# Mutations in a nanobody designed against a bacterial OmpH family protein

The starting design was a 115-residue nanobody (VHH) that lay against a helical surface of its target, a bacterial outer membrane protein of the OmpH family. All structures and changes in binding described here were computed, not measured. Residues are numbered sequentially along each chain, not by an antibody scheme.

Target sequence: MQKLQQNSVRFQKIREVLKKKFNAFQKKLDGERAQIAKIEEELRKQSMMLSLDAKEGKEMELGKRTRHYKYMYGEVTQEMKDAEFEATRRVGKEIEKIVEKMSQKEKFTIILEDGTVGLIYYDDTIDITNQVTEAYDKLGK

Starting binder sequence: QVQLVESGGALVQPGGSLRLSCAASGFTFVPLYTRWYRQAPGKEREWVAGMPLIPLLISYEDSVKGRFTISRDDARNTVYLQMNSLKPEDTAVYYCNVLVLGEYWGQGTQVTVSS

Predicted starting complex, target first:
Amino acid sequence: MQKLQQNSVRFQKIREVLKKKFNAFQKKLDGERAQIAKIEEELRKQSMMLSLDAKEGKEMELGKRTRHYKYMYGEVTQEMKDAEFEATRRVGKEIEKIVEKMSQKEKFTIILEDGTVGLIYYDDTIDITNQVTEAYDKLGK
Amino acid sequence: QVQLVESGGALVQPGGSLRLSCAASGFTFVPLYTRWYRQAPGKEREWVAGMPLIPLLISYEDSVKGRFTISRDDARNTVYLQMNSLKPEDTAVYYCNVLVLGEYWGQGTQVTVSS
Repeated sequence: MQKLQQNSVRFQKIREVLKKKFNAFQKKLDGERAQIAKIEEELRKQSMMLSLDAKEGKEMELGKRTRHYKYMYGEVTQEMKDAEFEATRRVGKEIEKIVEKMSQKEKFTIILEDGTVGLIYYDDTIDITNQVTEAYDKLGK
Repeated sequence: QVQLVESGGALVQPGGSLRLSCAASGFTFVPLYTRWYRQAPGKEREWVAGMPLIPLLISYEDSVKGRFTISRDDARNTVYLQMNSLKPEDTAVYYCNVLVLGEYWGQGTQVTVSS
């Protein structure tokens, strides 16, 4: 999986979609955090010049924005995790089908992912990662 | 309070390896980013590697690609930077940076690559 993730053109396109989504969410969060920082600075710098009503108003706004920011943060983190899970799940299912077809054609007894517990050594001539990556990229529309 | 403590910096020969650690505490939210920066003497701090919320989007500065690997141990709340094939130009103070609700920095750990 890791070599395919590095070398597949089709997988790189999935990365770019997720990257754009993450960047858009981060910009949204950054904007809200900047508004919170402005209110915090106003309270810190101008608190002796503000009336009691103005202070209470700014503190209420700060509380509302802080709660909203924490809510947005939670929603963004969950949406990004869900998006990553769905993308990798689809890739995993396609790879399983490719590996199954290859094992039937080549009569492999067992296929292991590199880094599997208990795998100490293998000869590079039995590594099928490049073949799987090429087959995966050919499925792309 | 959010605290970040870097460790693992040392003097190594060119071609050697080091593993830096960033132990984090004081937050319950999942970080949006954990990043490594470095600052060589007389230079500006530069970004080295980033681990966003989703590991699929891990990225590296071009000069360290293939040599450095960022990873995370959630049980220890620690992020690592494995540095291989070290070069003299990798000499710098390395800083951990975490974006979790706010942005936080560690104090840095010195890496020196010299004969």

In the binder's CDR1, Phe29, Val30 and Leu32 gathered around target Tyr73, while Leu32 and Tyr33 reached target Phe22. CDR2 laid the nonpolar side chains of Pro52, Leu53, Ile54, Leu56 and Leu57 across a surface that included target Phe11, Leu18, Phe22 and Met80. From CDR3, Leu101 rested on target Tyr69, Lys70 and Tyr73.

In each round, a script introduced mutations into the best design so far, the incumbent, and the variant was compared with it.

## Round 1: p.Leu32Met/p.Pro52Trp/p.Leu57Glu

With these mutations, the binder was predicted to bind much less tightly. Binder Leu32 and Pro52 had both rested on target Phe22, and Leu57 had covered target Arg15, Leu18, Lys19 and Phe22. The variant could not be placed reliably. Tryptophan may have crowded Phe22, and glutamate may have suited the nonpolar patch poorly despite the basic residues nearby.

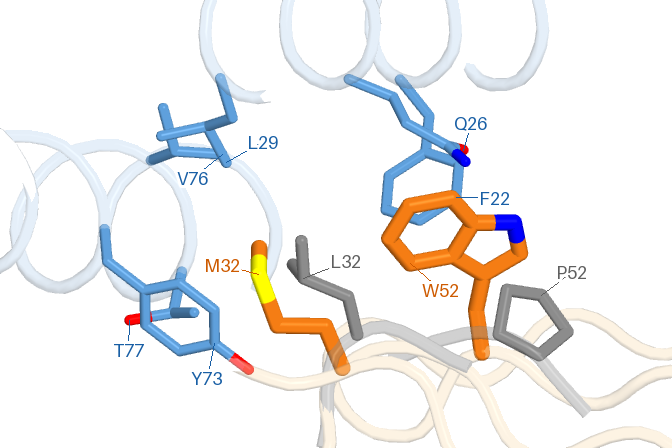
Binder p.Leu32Met/p.Pro52Trp laid onto the earlier design's pose near target Phe22 and Tyr73, with old side chains in gray, new ones in orange and target residues in blue. Throughout, dashed lines are the polar contacts of just the one model drawn; only those that persist from model to model count as bonds in the text.

## Round 2: p.Ile54Arg/p.Leu99Asp/p.Val100Glu

These mutations severely compromised predicted affinity. Binder Ile54 had sat against target Leu18, Met80 and Glu84, whereas Leu99 and Val100 had only grazed the target. No dependable pose emerged. Burying a charge beside leucine and methionine is costly, so Arg54 was a plausible cause, although the new CDR3 acids could also have contributed.

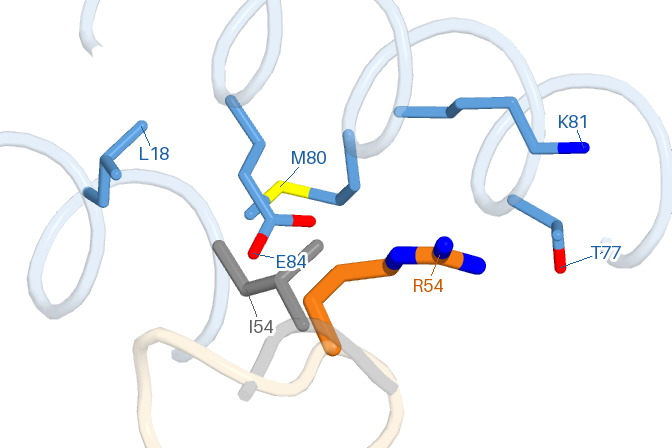
Binder p.Ile54Arg with target Leu18, Met80 and Glu84.

## Round 3: p.Tyr33Val/p.Leu56Phe/p.Leu57Ser

For predicted binding, this combination was strongly detrimental. Binder Tyr33 had contacted target Phe22 and Gln26, and Leu56 had lain against target Phe11, Arg15 and Glu84. The variant's position was uncertain. Serine was probably too small and polar to replace binder Leu57 over target Leu18 and Phe22, but its effect was not isolated.

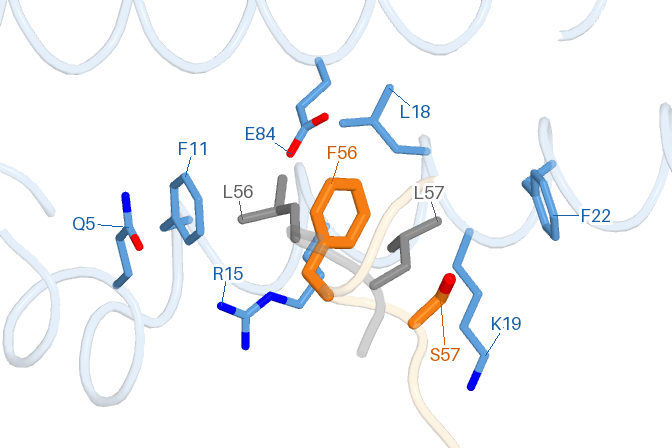
Binder p.Leu56Phe/p.Leu57Ser with target Phe11, Arg15, Leu18 and Phe22.

## Round 4: p.Val30Trp/p.Pro31Phe/p.Leu32Val

This set was a large loss for modelled binding. Binder Val30 and Leu32 had formed backbone hydrogen bonds to target Tyr73, with Pro31 between them, and the variant found no convincing pose. Adding bulky rings, removing a rigid proline and shortening residue 32 may together have reshaped the loop.

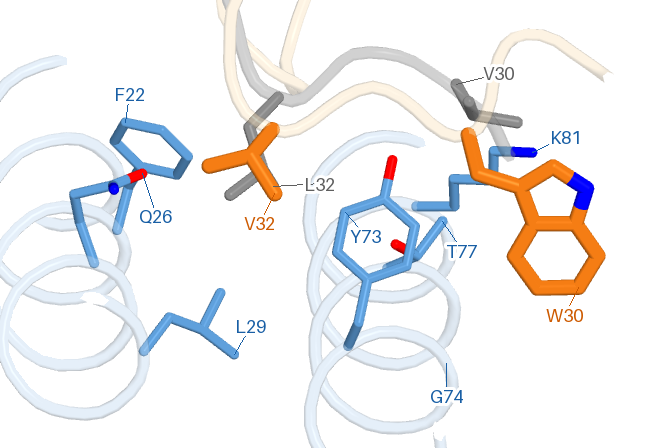
Binder p.Val30Trp/p.Leu32Val with target Phe22, Tyr73 and Thr77.

## Round 5: p.Tyr33Leu/p.Leu53Ile

With these mutations, the binder was predicted to bind more tightly, and the variant became the incumbent. Binder Leu33 only brushed target Phe22 and Gln26, where tyrosine had packed, while binder Leu99 now settled against Gln26. Ile53 kept the leucine's contacts with target Thr77 and Lys81. A smaller residue 33 may have let neighboring side chains fit better, or β-branched isoleucine may have steadied CDR2; neither mutation was tested alone.

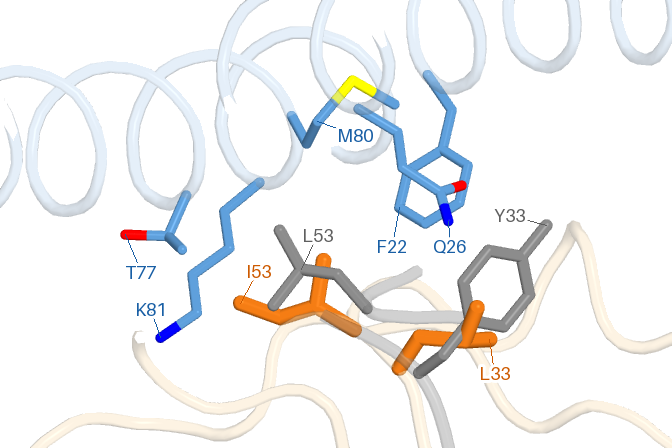
Binder p.Tyr33Leu/p.Leu53Ile with target Phe22, Gln26, Thr77 and Lys81.

## Round 6: p.Pro55Arg/p.Leu101Asn

This pair sharply compromised predicted affinity. Binder Arg55, like the proline, made little contact with target Glu84. Asn101 gave up the leucine's packing on target Tyr69, Lys70 and Tyr73, and its backbone hydrogen bond to Tyr69. Binder Val100 gained such a bond to Tyr69, but Leu99 lost one to Tyr73. The disruption centered on CDR3, suggesting that asparagine fitted poorly beside the target's tyrosines.

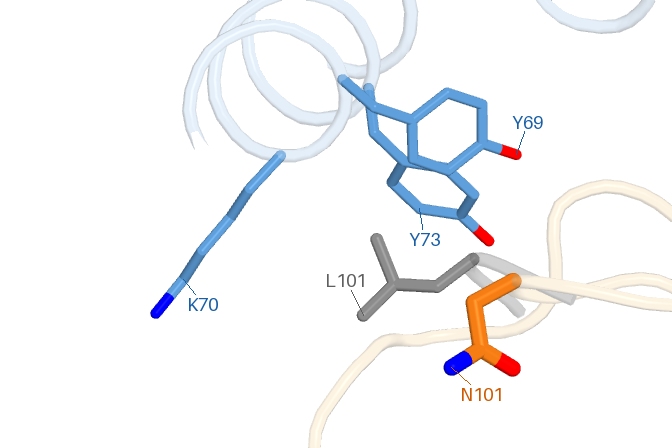
Binder p.Leu101Asn with target Tyr69, Lys70 and Tyr73.

## Round 7: p.Leu56Phe/p.Leu99Ile/p.Leu101Phe

As far as modelled binding went, these mutations were highly detrimental. Binder Phe56 kept the leucine's contacts and added packing on target Ile14, Arg15 and Leu18, but binder Ile54 lost Leu18 while gaining target Lys81. Ile99 and Phe101 lacked their predecessors' backbone hydrogen bonds to target Tyr73 and Tyr69, respectively. Binder Ile99 also loosened from target Gln26, and Phe29 from Lys70. The larger rings may have displaced their neighbors, offsetting the added packing.

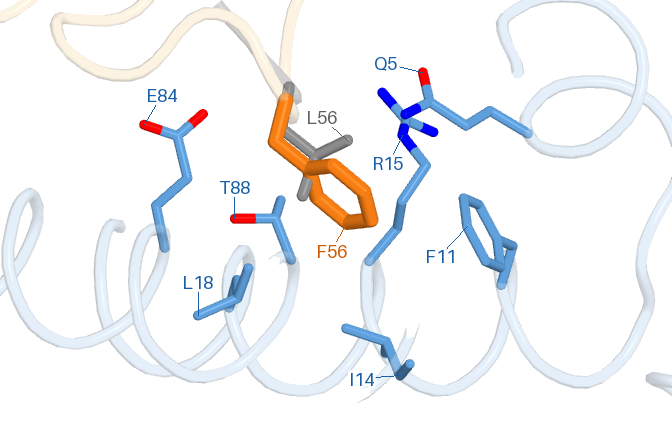
Binder p.Leu56Phe with target Phe11, Ile14, Arg15, Leu18 and Glu84.

## Round 8: p.Phe29Tyr/p.Pro55Arg/p.Ile58Thr

This combination was a gain for predicted binding and was carried forward in the new incumbent. Binder Tyr29 retained the ring packing on target Lys70 and Tyr73, and Thr58, like the isoleucine, made no steady contact. Arg55 now formed a backbone hydrogen bond to target Glu84. Binder Leu32 and Ile53 gained target Met80, and Ile53 also reached Phe22, although Leu99 loosened from Gln26.

Closer seating on the nonpolar patch may explain the gain, which could not be credited to any single mutation. Arg55 was evidently acceptable here, which cast further suspicion on Asn101 in round 6.

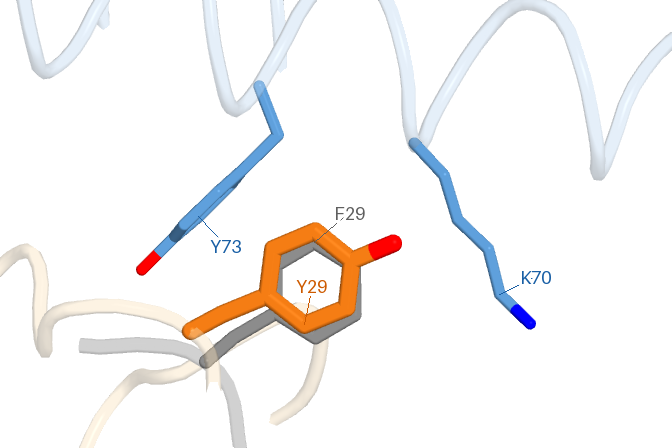
Binder p.Phe29Tyr with target Lys70 and Tyr73.

## Round 9: p.Leu57Thr/p.Leu101Asn

With this pair, the binder was expected to bind far less tightly. The binder leucines had covered opposite ends of the site, Leu57 around target Leu18 and Phe22, and Leu101 around target Tyr69 and Tyr73. No reliable pose remained, perhaps because both ends had become more polar at once.

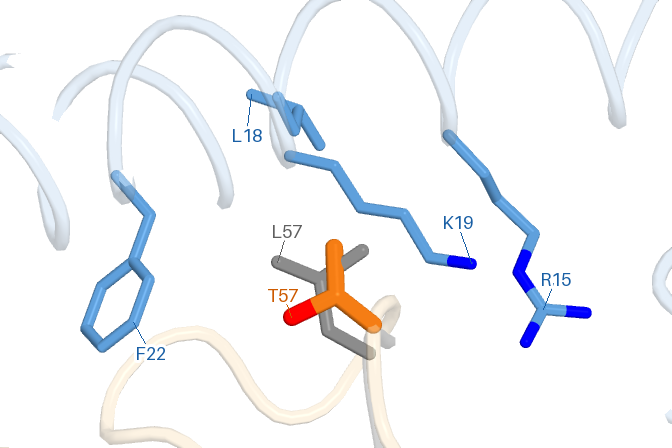
Binder p.Leu57Thr with target Arg15, Leu18, Lys19 and Phe22.

## Round 10: p.Ile53Leu/p.Leu99Arg

These mutations compromised predicted affinity. Restoring leucine at binder position 53 preserved packing on target Thr77, Met80 and Lys81 but lost Phe22. Arg99, replacing a leucine that had scarcely met the target, formed a salt bridge with target Asp30. Exposed ion pairs often contribute little because they compete with water, and this one may not have repaid the lost packing.

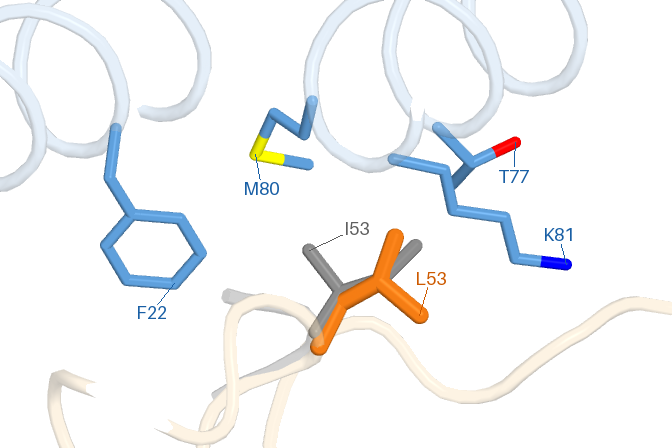
Binder p.Ile53Leu with target Phe22, Thr77, Met80 and Lys81.

## Round 11: p.Val100Ala/p.Leu101Gly

For predicted binding, this pair was roughly neutral, and the incumbent was retained. Binder Ala100 skimmed target Tyr73 as valine had, while Gly101 lost the leucine's packing and its hydrogen bond to target Tyr69. Binder Leu32 lost target Phe22 and its hydrogen bond to Tyr73. Possibly in compensation, binder Tyr29 reached target Tyr69 and Leu56 reached Leu18.

The Leu101 side chain thus seemed dispensable in this setting, so lost packing alone did not explain the results with asparagine.

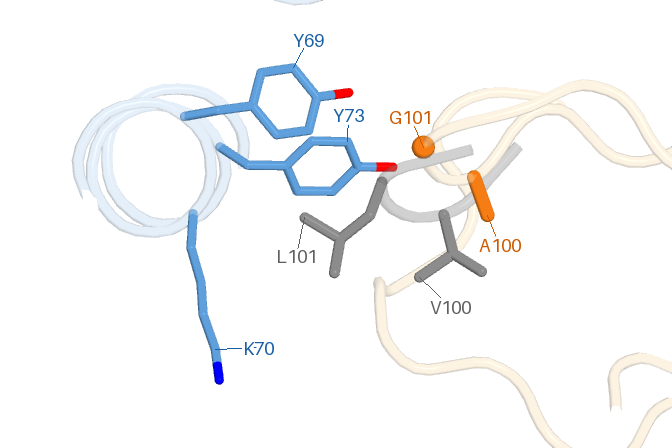
Binder p.Val100Ala/p.Leu101Gly with target Tyr69, Lys70 and Tyr73.

## Round 12: p.Leu32Ser/p.Pro52Val/p.Ile54Phe

This set was a major loss for computed binding. In the incumbent, all three binder residues touched target Phe22, and Leu32 and Ile54 also met Met80. The variant could not be positioned with confidence. Serine may have left a gap in this cluster, while valine and phenylalanine may have distorted the fit of CDR2.

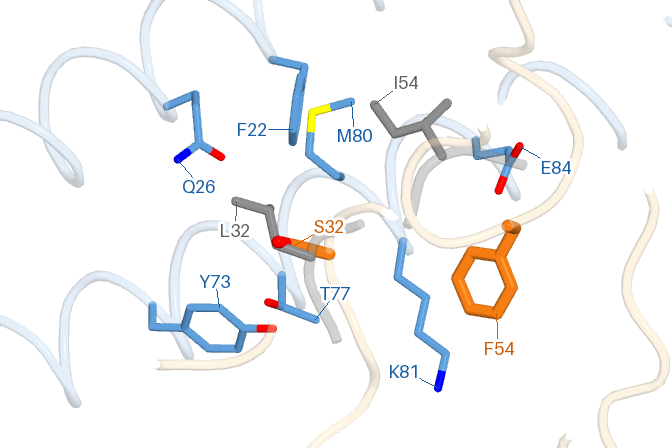
Binder p.Leu32Ser/p.Ile54Phe with target Phe22, Tyr73, Met80 and Glu84.

## Round 13: p.Ile53Thr/p.Ile54Leu

With these mutations, the modelled binder bound much less tightly. Binder Thr53 kept target Lys81 but lost Phe22, Thr77 and Met80. Leu54 kept target Met80 and Glu84 but lost Leu18 and Phe22. Binder Val30 gained contact with target Lys81, apparently to little avail. Since leucine and isoleucine are isomers, the thinner packing at position 54 suggested that shape mattered as well as hydrophobicity.

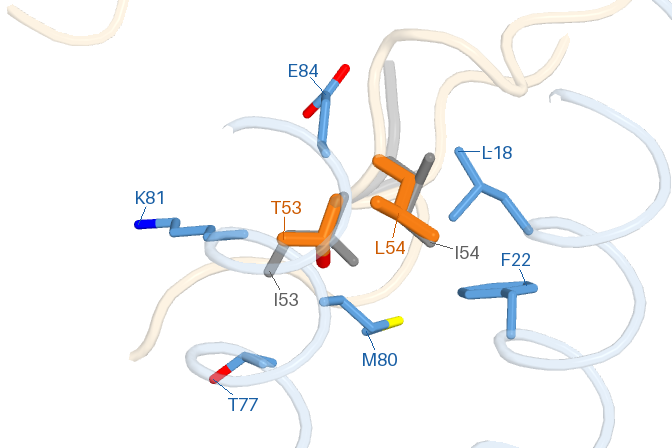
Binder p.Ile53Thr/p.Ile54Leu with target Leu18, Phe22, Thr77 and Met80.

## Round 14: p.Ile53Leu/p.Ile54Thr/p.Leu101His

These mutations greatly compromised expected affinity. The binder's isoleucines had jointly covered target Phe22 and Met80, and Leu101 had lain beside target Tyr69. No trustworthy pose was obtained. Threonine kept the branching at position 54 but put a hydroxyl into a nonpolar setting, a possible cause that could not be separated from the other changes.

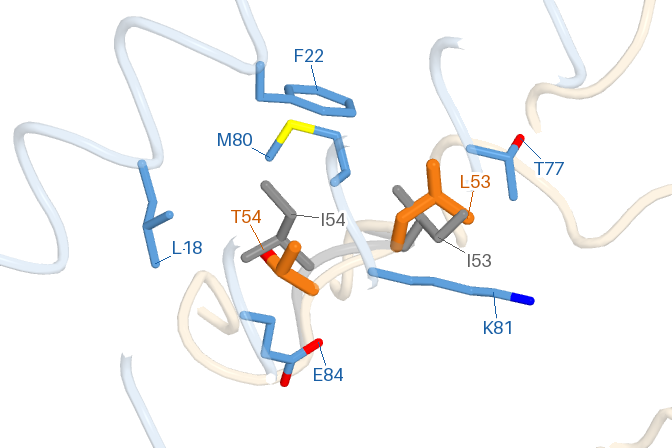
Binder p.Ile53Leu/p.Ile54Thr with target Leu18, Phe22, Met80 and Glu84.

## Round 15: p.Leu32Met/p.Leu101Gly

As far as predicted binding went, this pair was detrimental. Binder Met32 kept its packing and backbone hydrogen bond with target Tyr73 but exchanged Phe22 and Met80 for Leu29, Val76 and Thr77. Gly101 traded the leucine's contacts for a backbone hydrogen bond to target Arg33. Because glycine had been tolerated in round 11, methionine was the likelier cause, although that earlier variant had also carried Ala100.

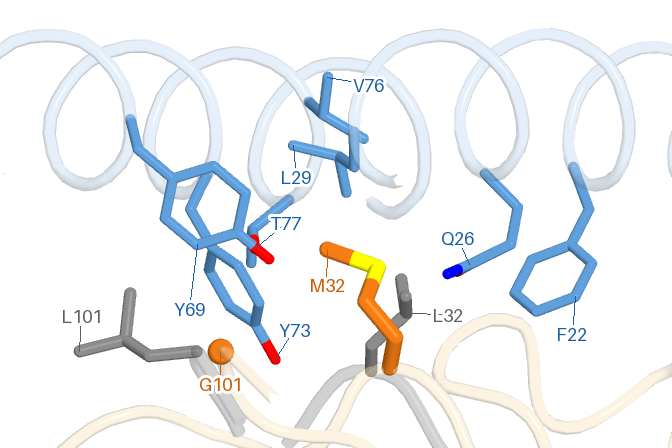
Binder p.Leu32Met/p.Leu101Gly with target Phe22, Leu29, Tyr69, Tyr73 and Val76.

## Round 16: p.Pro31Ser/p.Leu56Lys/p.Leu57Ile

This combination was a large loss for predicted binding. Binder Pro31 had been marginal to the interface, whereas Leu56 had packed on target Phe11 and Glu84, and Leu57 on the stretch from target Arg15 to Phe22. The variant's placement was unresolved. Lysine may have been unfavorable near target Phe11 and Arg15, isoleucine may have fitted position 57 poorly, or serine may have loosened CDR1.

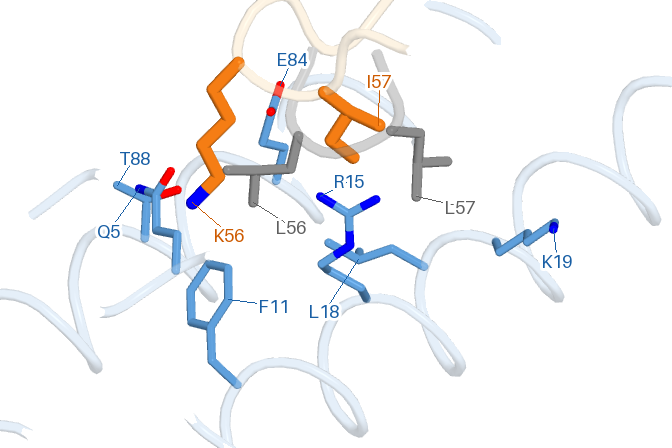
Binder p.Leu56Lys/p.Leu57Ile laid onto the earlier design's pose, with target Phe11, Arg15, Leu18 and Glu84.

## Final design

The best design came from round 8 and carried p.Phe29Tyr/p.Tyr33Leu/p.Leu53Ile/p.Pro55Arg/p.Ile58Thr. It was predicted to bind far better than the starting design, with moderate confidence in the modelled interface.

Final binder sequence: QVQLVESGGALVQPGGSLRLSCAASGFTYVPLLTRWYRQAPGKEREWVAGMPIIRLLTSYEDSVKGRFTISRDDARNTVYLQMNSLKPEDTAVYYCNVLVLGEYWGQGTQVTVSS

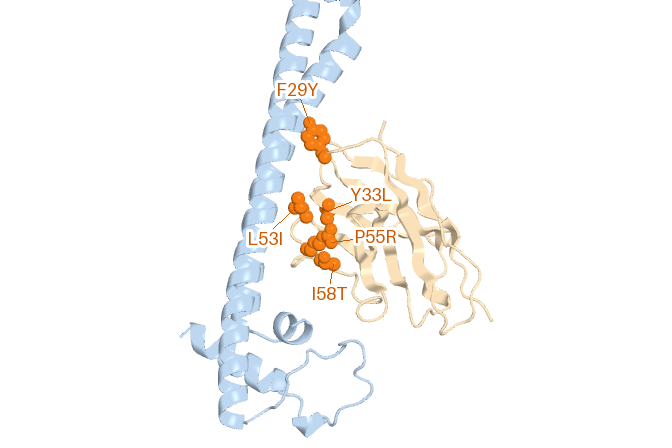
The whole final complex, with the target in pale blue, the binder in pale orange and side chains that differ from the start as orange spheres.

## What the predictions favored

The predictions favored close aliphatic packing over target Leu18, Phe22 and Met80, supplied by binder Leu32, Ile53, Ile54 and Leu57 alongside compact Pro52, with Leu56 extending to target Phe11. Every variant that replaced binder Leu32, Pro52, Ile54, Leu56 or Leu57 fared worse, though always with other mutations present.

Around this core, the favored design placed an aromatic ring at binder position 29 against target Lys70 and Tyr73. Backbone hydrogen bonds linked binder Val30 and Leu32 to target Tyr73, Arg55 and Leu56 to Glu84, and Leu56 to Arg15. Binder position 33 did not need a ring, and positions 100 and 101 tolerated being trimmed together, although variants with asparagine, histidine or phenylalanine at 101 fared poorly.

The predictions argued against polar, charged or bulkier side chains in the nonpolar core, and against giving up packing on target Phe22 for a peripheral salt bridge.